Nanobody substitutions against a DUF427 domain-containing protein

Target, a DUF427 domain-containing protein: MTKGHRITVEQGTEHVRAIHNGKVLADSTRPLVLRETGLPPRYYLPPEDVHVDLLTPSDTSTHCPFKGDASYWSLPDAPDLVWAYPDPKPEVAEIKDHFCFYEVETVTEA

Starting nanobody and first baseline, numbered sequentially: EVQLVESGGGLVQPGGSLRLSCAASGFTISERYISWVRQAPGKGLEWIGRISRSGRTYYNPSLKSLVTISRDNSKNTLYLQMNSLRAEDTATYYCATGDGDSKDDYFTYWGQGTTVTVSS

A model of the two together, with the target as the first chain:
């Protein structure tokens, strides 16, 4: 049975941080929100809000038939915890060079 | 020939419990992320949760208190335990997975679904 496949990308309004072992790897107030058929939302963070200098490029590459080829970044104790699509398919062109972390914390300011 | 077959759906009264099964073939369930997804009549797909290769579970926050995902690797079977069922839980329930082992998941394989009807 075919479910169809839909991806939308929208400008988000949540404050999103990526934290690993107490270290802030990314801190953004303007995540892109990617919604994909049957999946939870994913936050794609602008590169200027990501501390890429704290990450190590990985040899891992994966293919998504709907988004394109993903490149990965690691920490020594967290392999491939971050990915990005440097040349995404046209339907999701907006996520080009935005970083997605496997787990992100959402923060609500008081 | 990846296949996923859901079972265990049926008619249940409000407040009841139900355990759904997803029998996998063509791959080993401990080697991929596998999700439960549901679709109520006339509604879009709603992600329920997933189990990772290591067995860690992740849940839709709005459903977290109502559902439990588990698996039995010896039977290559994924389970969804649902408790305190309500009429709005009436839906077709699917298991789904991608064709790789990446953390950026996507669904290319879906079961045919099993229907749960919660009727007072």

All structures and effects on binding are computed rather than measured, and may be mistaken.

1. Q: What do Y33V and D105Y do together? The nanobody's Tyr33, in CDR1, hydrogen-bonds to target Tyr102, and Asp105, in CDR3, rests against target Leu39.
A: Predicted binding is greatly reduced, and both are dropped. The mutant has no reliable placement on the target. Losing the Tyr33 bond may contribute, but the two effects cannot be separated.

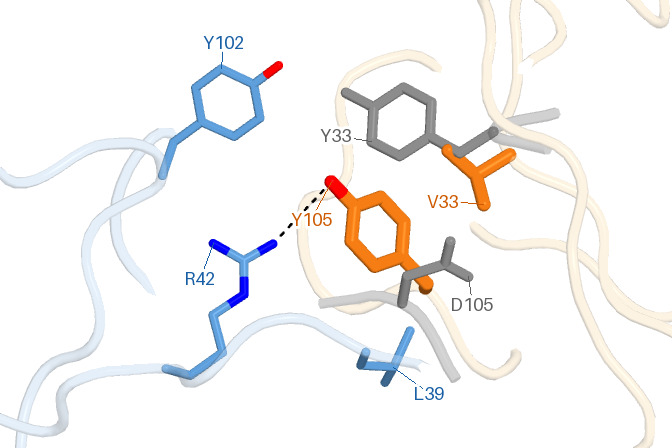
Y33V and D105Y, with old side chains gray, new ones orange, and target Leu39, Arg42 and Tyr102 blue. Dashes in these pictures mark polar contacts in a single prediction; the description keeps to bonds found in a majority of the models.

2. Q: How does K103Y fare? In CDR3, Lys103 lies against target Asp80, Trp83 and Tyr102 and hydrogen-bonds to the backbone of Pro79 and Asp80, while its own backbone bonds to target Arg42.
A: It is predicted to destabilize the complex, so lysine stays. Tyrosine's contacts are uncertain. A flexible, positive side chain probably suits this mix of aromatic rings and oxygen atoms better.

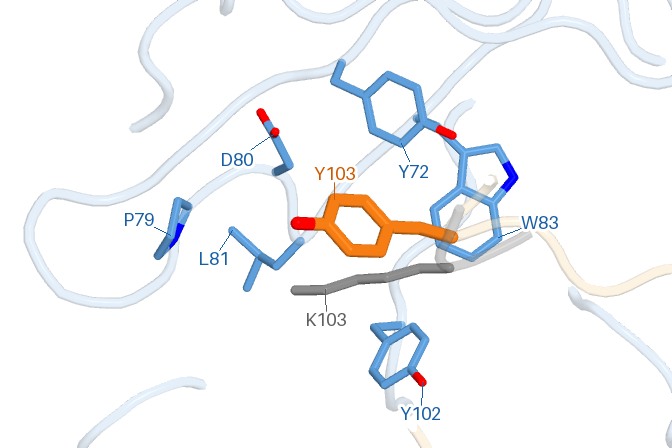
K103Y near target Pro79, Asp80, Trp83 and Tyr102.

3. Q: What follows from D104W? Asp104, in CDR3, forms a salt bridge with target Lys67, hydrogen-bonds to Tyr85 and touches Trp83.
A: Predicted binding falls sharply, and aspartate is retained. No dependable bound arrangement emerges. Tryptophan cannot form the salt bridge, and its bulk may also crowd the site.

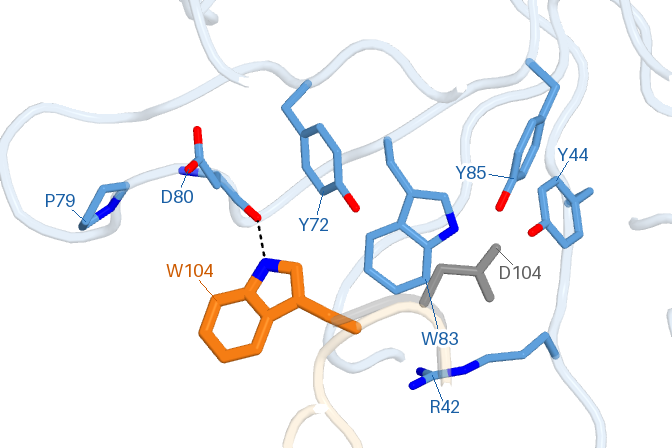
D104W among target Tyr72, Trp83 and Tyr85.

4. Q: What is the effect of R50Y? Arg50, in CDR2, sits close to another positive residue, target Arg42.
A: The substitution is predicted to destabilize the complex strongly and is discarded. The mutant's position is unresolved. Separating like charges would ordinarily help, so the contacts do not explain this result.

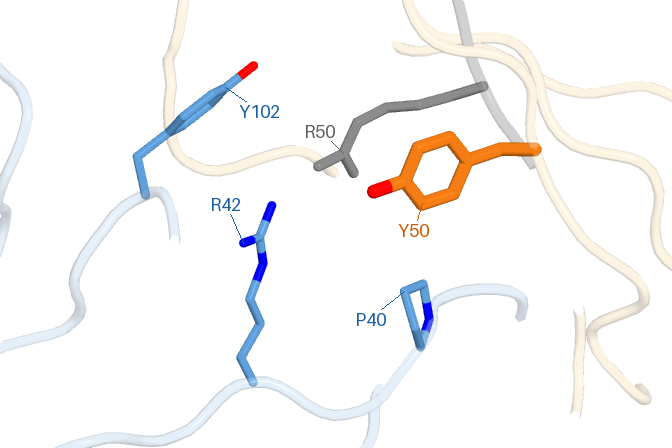
R50Y beside target Pro40, Arg42 and Tyr102.

5. Q: What happens when Y33V is paired with D104Y? Nanobody Tyr33 bonds to target Tyr102, and Asp104 to target Lys67 and Tyr85.
A: Predicted binding is much reduced, leaving the baseline as it is. The new contacts cannot be assigned. Loss of the salt bridge is a plausible cause, as with D104W, though valine may add to the cost.

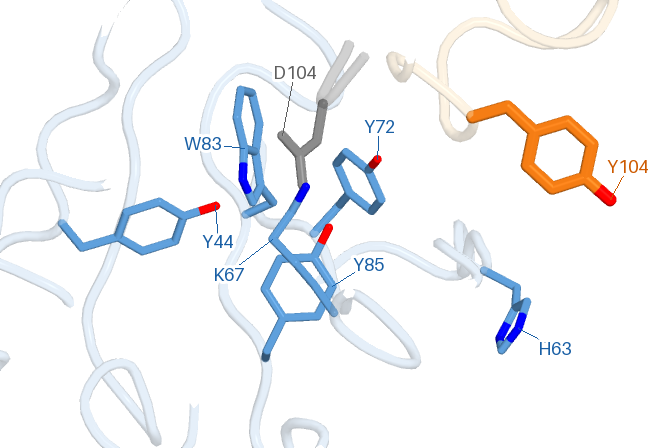
D104Y overlaid on the baseline pose, near target Lys67, Trp83 and Tyr85.

6. Q: How does the complex respond to F107L? Phe107, in CDR3, lies against target Gly38 and Leu39.
A: Predicted binding is improved, and this mutant becomes the baseline. Leucine keeps both contacts, and framework Trp110 now reaches target Gly38, although nanobody Lys103 loses its bond to target Asp80. A smaller hydrophobic side chain may let this target loop settle closer to the framework.

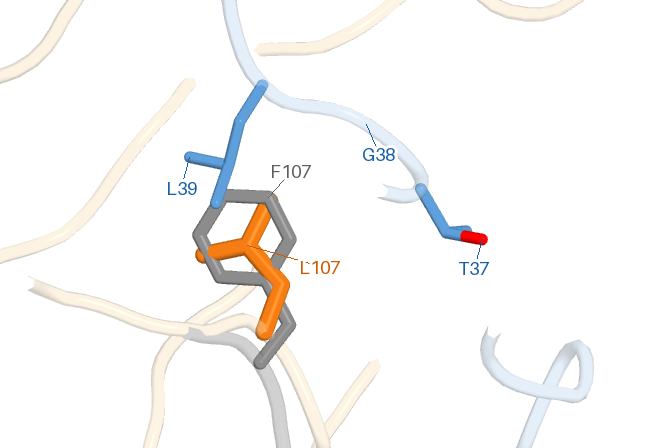
F107L against target Thr37, Gly38 and Leu39.

7. Q: What comes of S52E with D101M? Neither Ser52 in CDR2 nor Asp101 in CDR3 has a lasting contact with the target.
A: The pair is predicted to stabilize the complex, and both join the baseline. Glu52 touches target Tyr102 and hydrogen-bonds to it, while Met101 finds no steady partner. Glutamate's longer reach may be responsible, but it is not tested alone.

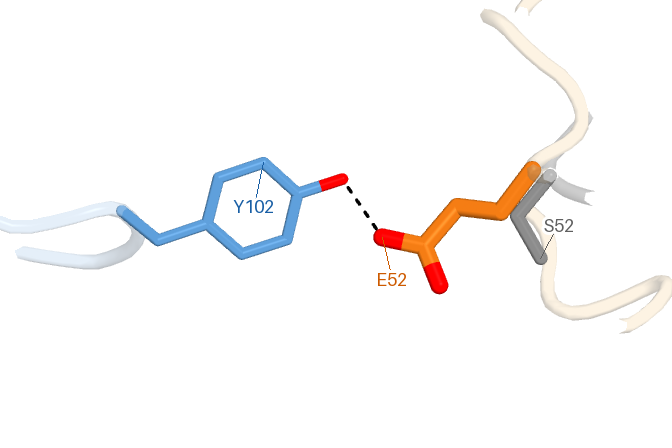
S52E next to target Tyr102.

8. Q: What does D104W do on this baseline? Nanobody Asp104 still engages target Lys67, Trp83 and Tyr85, and also lies near the like-charged Glu36.
A: Predicted binding is greatly reduced, so the baseline stands. The mutant cannot be placed with confidence. Aspartate's bonds and compact size apparently outweigh any repulsion from target Glu36.

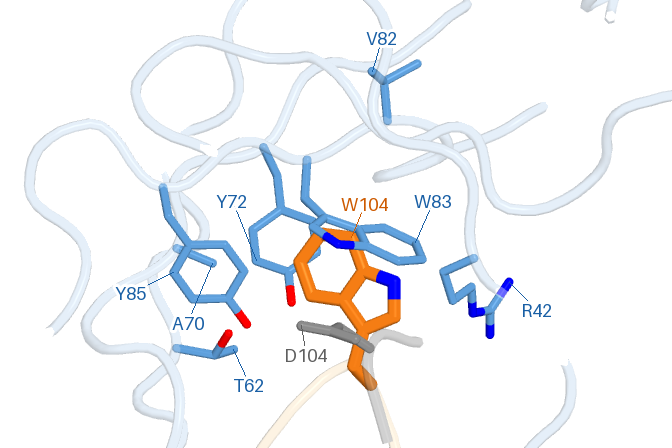
D104W overlaid on the baseline pose, with target Tyr72, Trp83 and Tyr85.

9. Q: How do K103S and L107F fare together? Nanobody Lys103 bonds with target Arg42 and Pro79 and touches Trp83 and Tyr102, while Leu107 covers target Gly38 and Leu39.
A: They are predicted to destabilize the complex severely, and neither is kept. No clear binding mode results. Serine is probably too short to replace lysine along the aromatic rings, and phenylalanine undoes a favorable substitution.

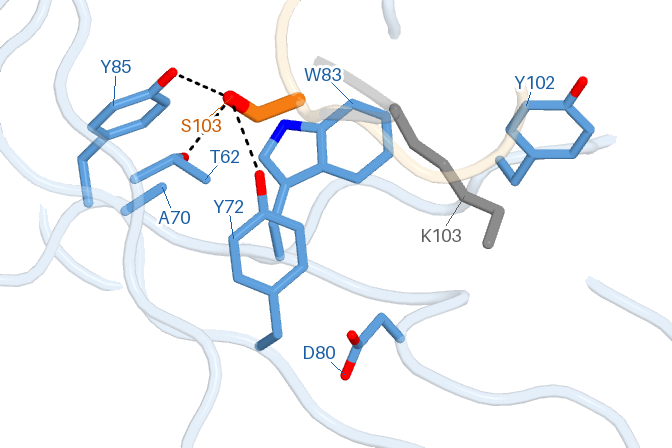
K103S near target Asp80, Trp83 and Tyr102.

10. Q: What is the result of S54D plus D105Y? Ser54, in CDR2, has no steady target contact, and Asp105, in CDR3, now forms a salt bridge with target Arg42.
A: Predicted binding improves, and both are carried forward. Asp54 has no regular partner, while Tyr105 trades the salt bridge for contact with target Tyr102. Nanobody Lys103 gains packing and a backbone hydrogen bond with target Tyr72, and Asp104 now rests against target Lys67. In exchange, nanobody Glu52 stops leaning on target Tyr102, and Arg56 and Tyr58 lose target Glu103. Aromatic packing and a better-seated CDR3 may explain the gain, though neither substitution is isolated.

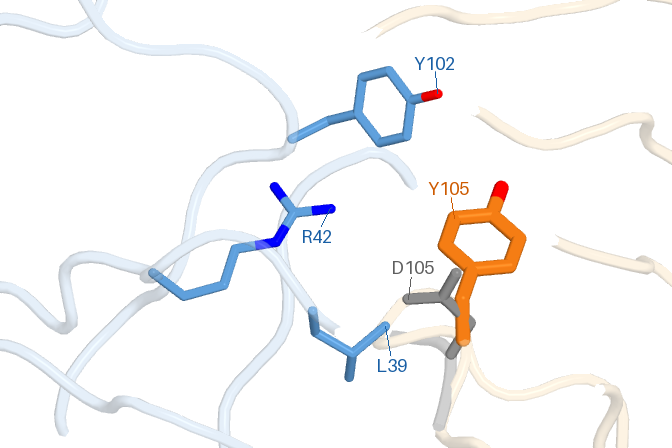
D105Y with target Leu39, Arg42 and Tyr102.

11. Q: What do S102P and K103D do in CDR3? Ser102 only grazes the target around Thr62, whereas Lys103 lies along target Tyr72 and Trp83.
A: Predicted binding drops steeply, and the pair is set aside. The bound geometry is uncertain. Proline may constrain the loop, and aspartate both shortens the side chain at 103 and reverses its charge, so either could be the cause.

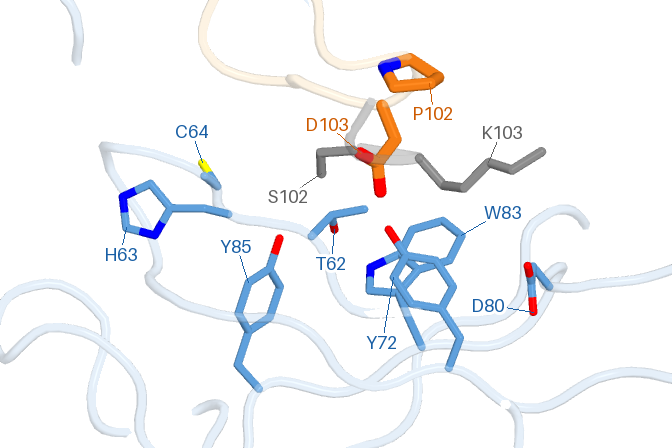
S102P and K103D overlaid on the baseline pose, near target Thr62, Tyr72, Asp80 and Trp83.

12. Q: What about R50Y with D104S? Nanobody Arg50 now hydrogen-bonds to target Tyr102, and Asp104 touches target Cys64 and bonds to Lys67 and Tyr85.
A: A large destabilization is predicted, and the baseline is retained. Tyr50 keeps the bond to target Tyr102 and touches Pro40, while Ser104 hydrogen-bonds to target Trp83 and Tyr85. These neutral bonds may not replace the salt bridge to Lys67, although R50Y is also unfavorable alone in the starting design.

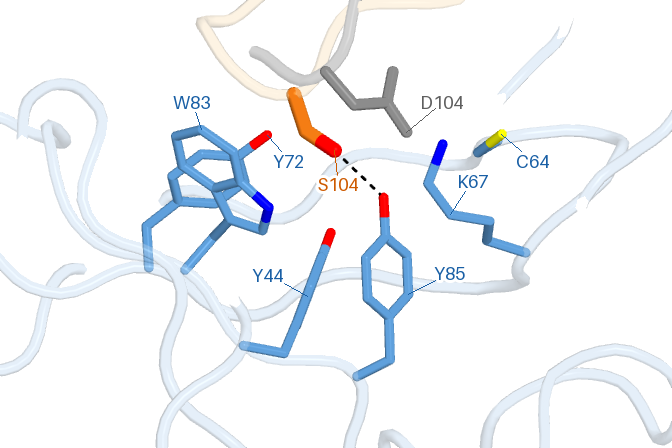
D104S among target Cys64, Lys67, Trp83 and Tyr85.

13. Q: How does S102D combine with L107F? Nanobody Ser102 brushes the target strand from Thr62 to Cys64, and Leu107 sits on target Gly38 and Leu39.
A: Predicted binding is far weaker, so neither is adopted. There is no trustworthy placement to inspect. The result fits the earlier preference for leucine, but aspartate's share is unknown.

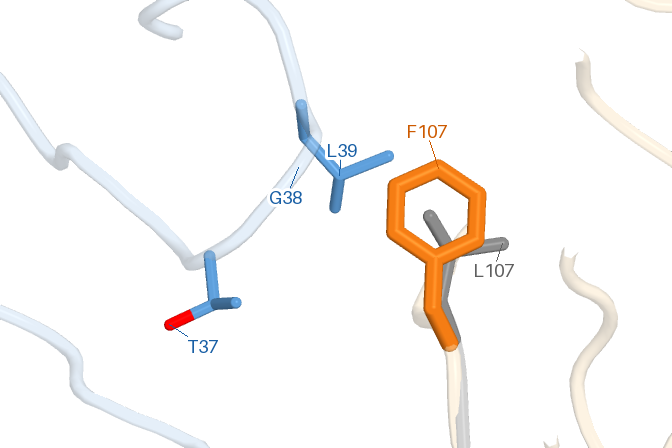
L107F overlaid on the baseline pose, beside target Thr37, Gly38 and Leu39.

14. Q: What does Y106Q change? Tyr106, in CDR3, lies across target Cys64, Pro65 and Phe66.
A: It is predicted to destabilize the complex greatly, and tyrosine stays. Glutamine's contacts are unresolved. This largely nonpolar patch probably needs the broad face of a ring, which a flexible amide cannot supply.

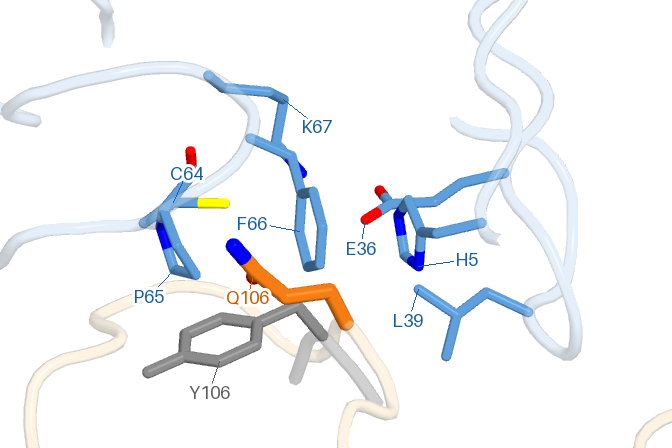
Y106Q overlaid on the baseline pose, by target Cys64, Pro65 and Phe66.

15. Q: What happens with R50G and D104N? Nanobody Arg50 bonds to target Tyr102, and Asp104 to target Lys67 and Tyr85.
A: Predicted binding is heavily reduced, and both are rejected. The nanobody shifts, and framework Val37 and Leu45 leave target Gly38. Gly50 makes no lasting contact, while Asn104 hydrogen-bonds to target Tyr72, Trp83 and Tyr85. Asparagine is about aspartate's size but neutral, which again suggests that charge matters, though the loss of Arg50 clouds the comparison.

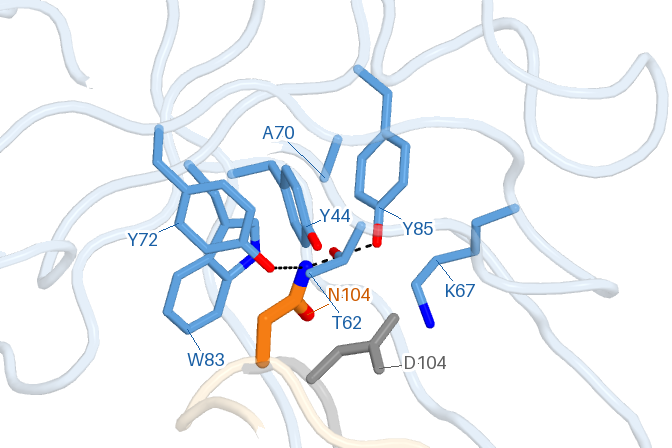
D104N with target Lys67, Tyr72, Trp83 and Tyr85.

16. Q: How does M101D fare? Met101, in CDR3, only skims target Thr62 and Tyr72.
A: Predicted binding is essentially unchanged, and the baseline keeps methionine. Aspartate makes just a glancing contact with target Thr62. The position seems peripheral, which points to S52E as the likelier source of the gain in mutant 7.

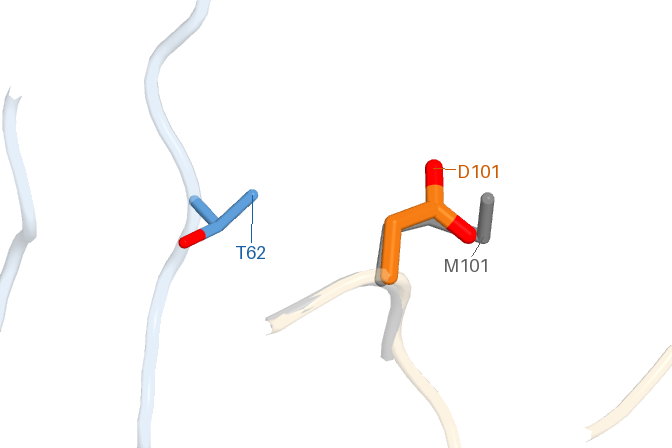
M101D beside target Thr62.

17. Q: What do K103W and D104M do together? Nanobody Lys103 rests on target Tyr72 and Trp83, and Asp104 bonds to target Lys67 and Tyr85.
A: The complex is predicted to be much less stable, and neither is kept. No convincing bound position appears. Added hydrophobic bulk probably cannot make up for the two charged side chains.

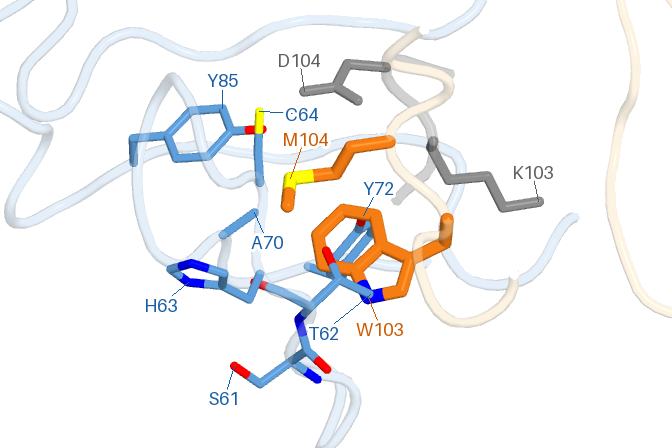
K103W and D104M overlaid on the baseline pose, near target Cys64, Tyr72 and Tyr85.

The best design of the series carries S52E, S54D, D101M, D105Y and F107L, and its predicted binding is greatly improved over the start, with a confidently modelled interface.

Final nanobody: EVQLVESGGGLVQPGGSLRLSCAASGFTISERYISWVRQAPGKGLEWIGRIERDGRTYYNPSLKSLVTISRDNSKNTLYLQMNSLRAEDTATYYCATGDGMSKDYYLTYWGQGTTVTVSS

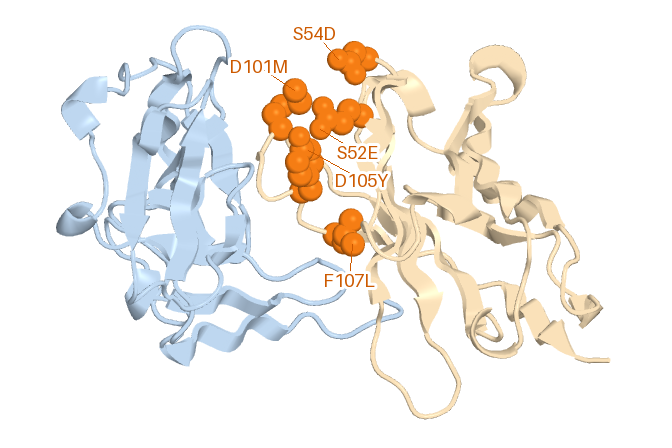
The final complex, with the target pale blue, the nanobody pale orange and the side chains that differ from the start as orange spheres.

Against this target, the predictions favor an interface carried by CDR3. They prefer a long, positive lysine at 103 along target Tyr72 and Trp83, a compact, negative aspartate at 104 for target Lys67 and Tyr85, and an aromatic ring at 106 over target Cys64 to Phe66. Leucine suits 107 better than phenylalanine, meeting the target loop from Gly38 to Pro40 alongside framework Val37, Leu45, Trp47 and Trp110. Around target Tyr102, they favor keeping nanobody Arg50 and, on the evidence of paired substitutions, adding Glu52 and Tyr105.

Position 101 accepts either methionine or aspartate. The predictions argue against removing the charge at 104, even in return for extra hydrogen bonds, against replacing Lys103 or Arg50, and against trading the ring at 106 for a flexible polar side chain.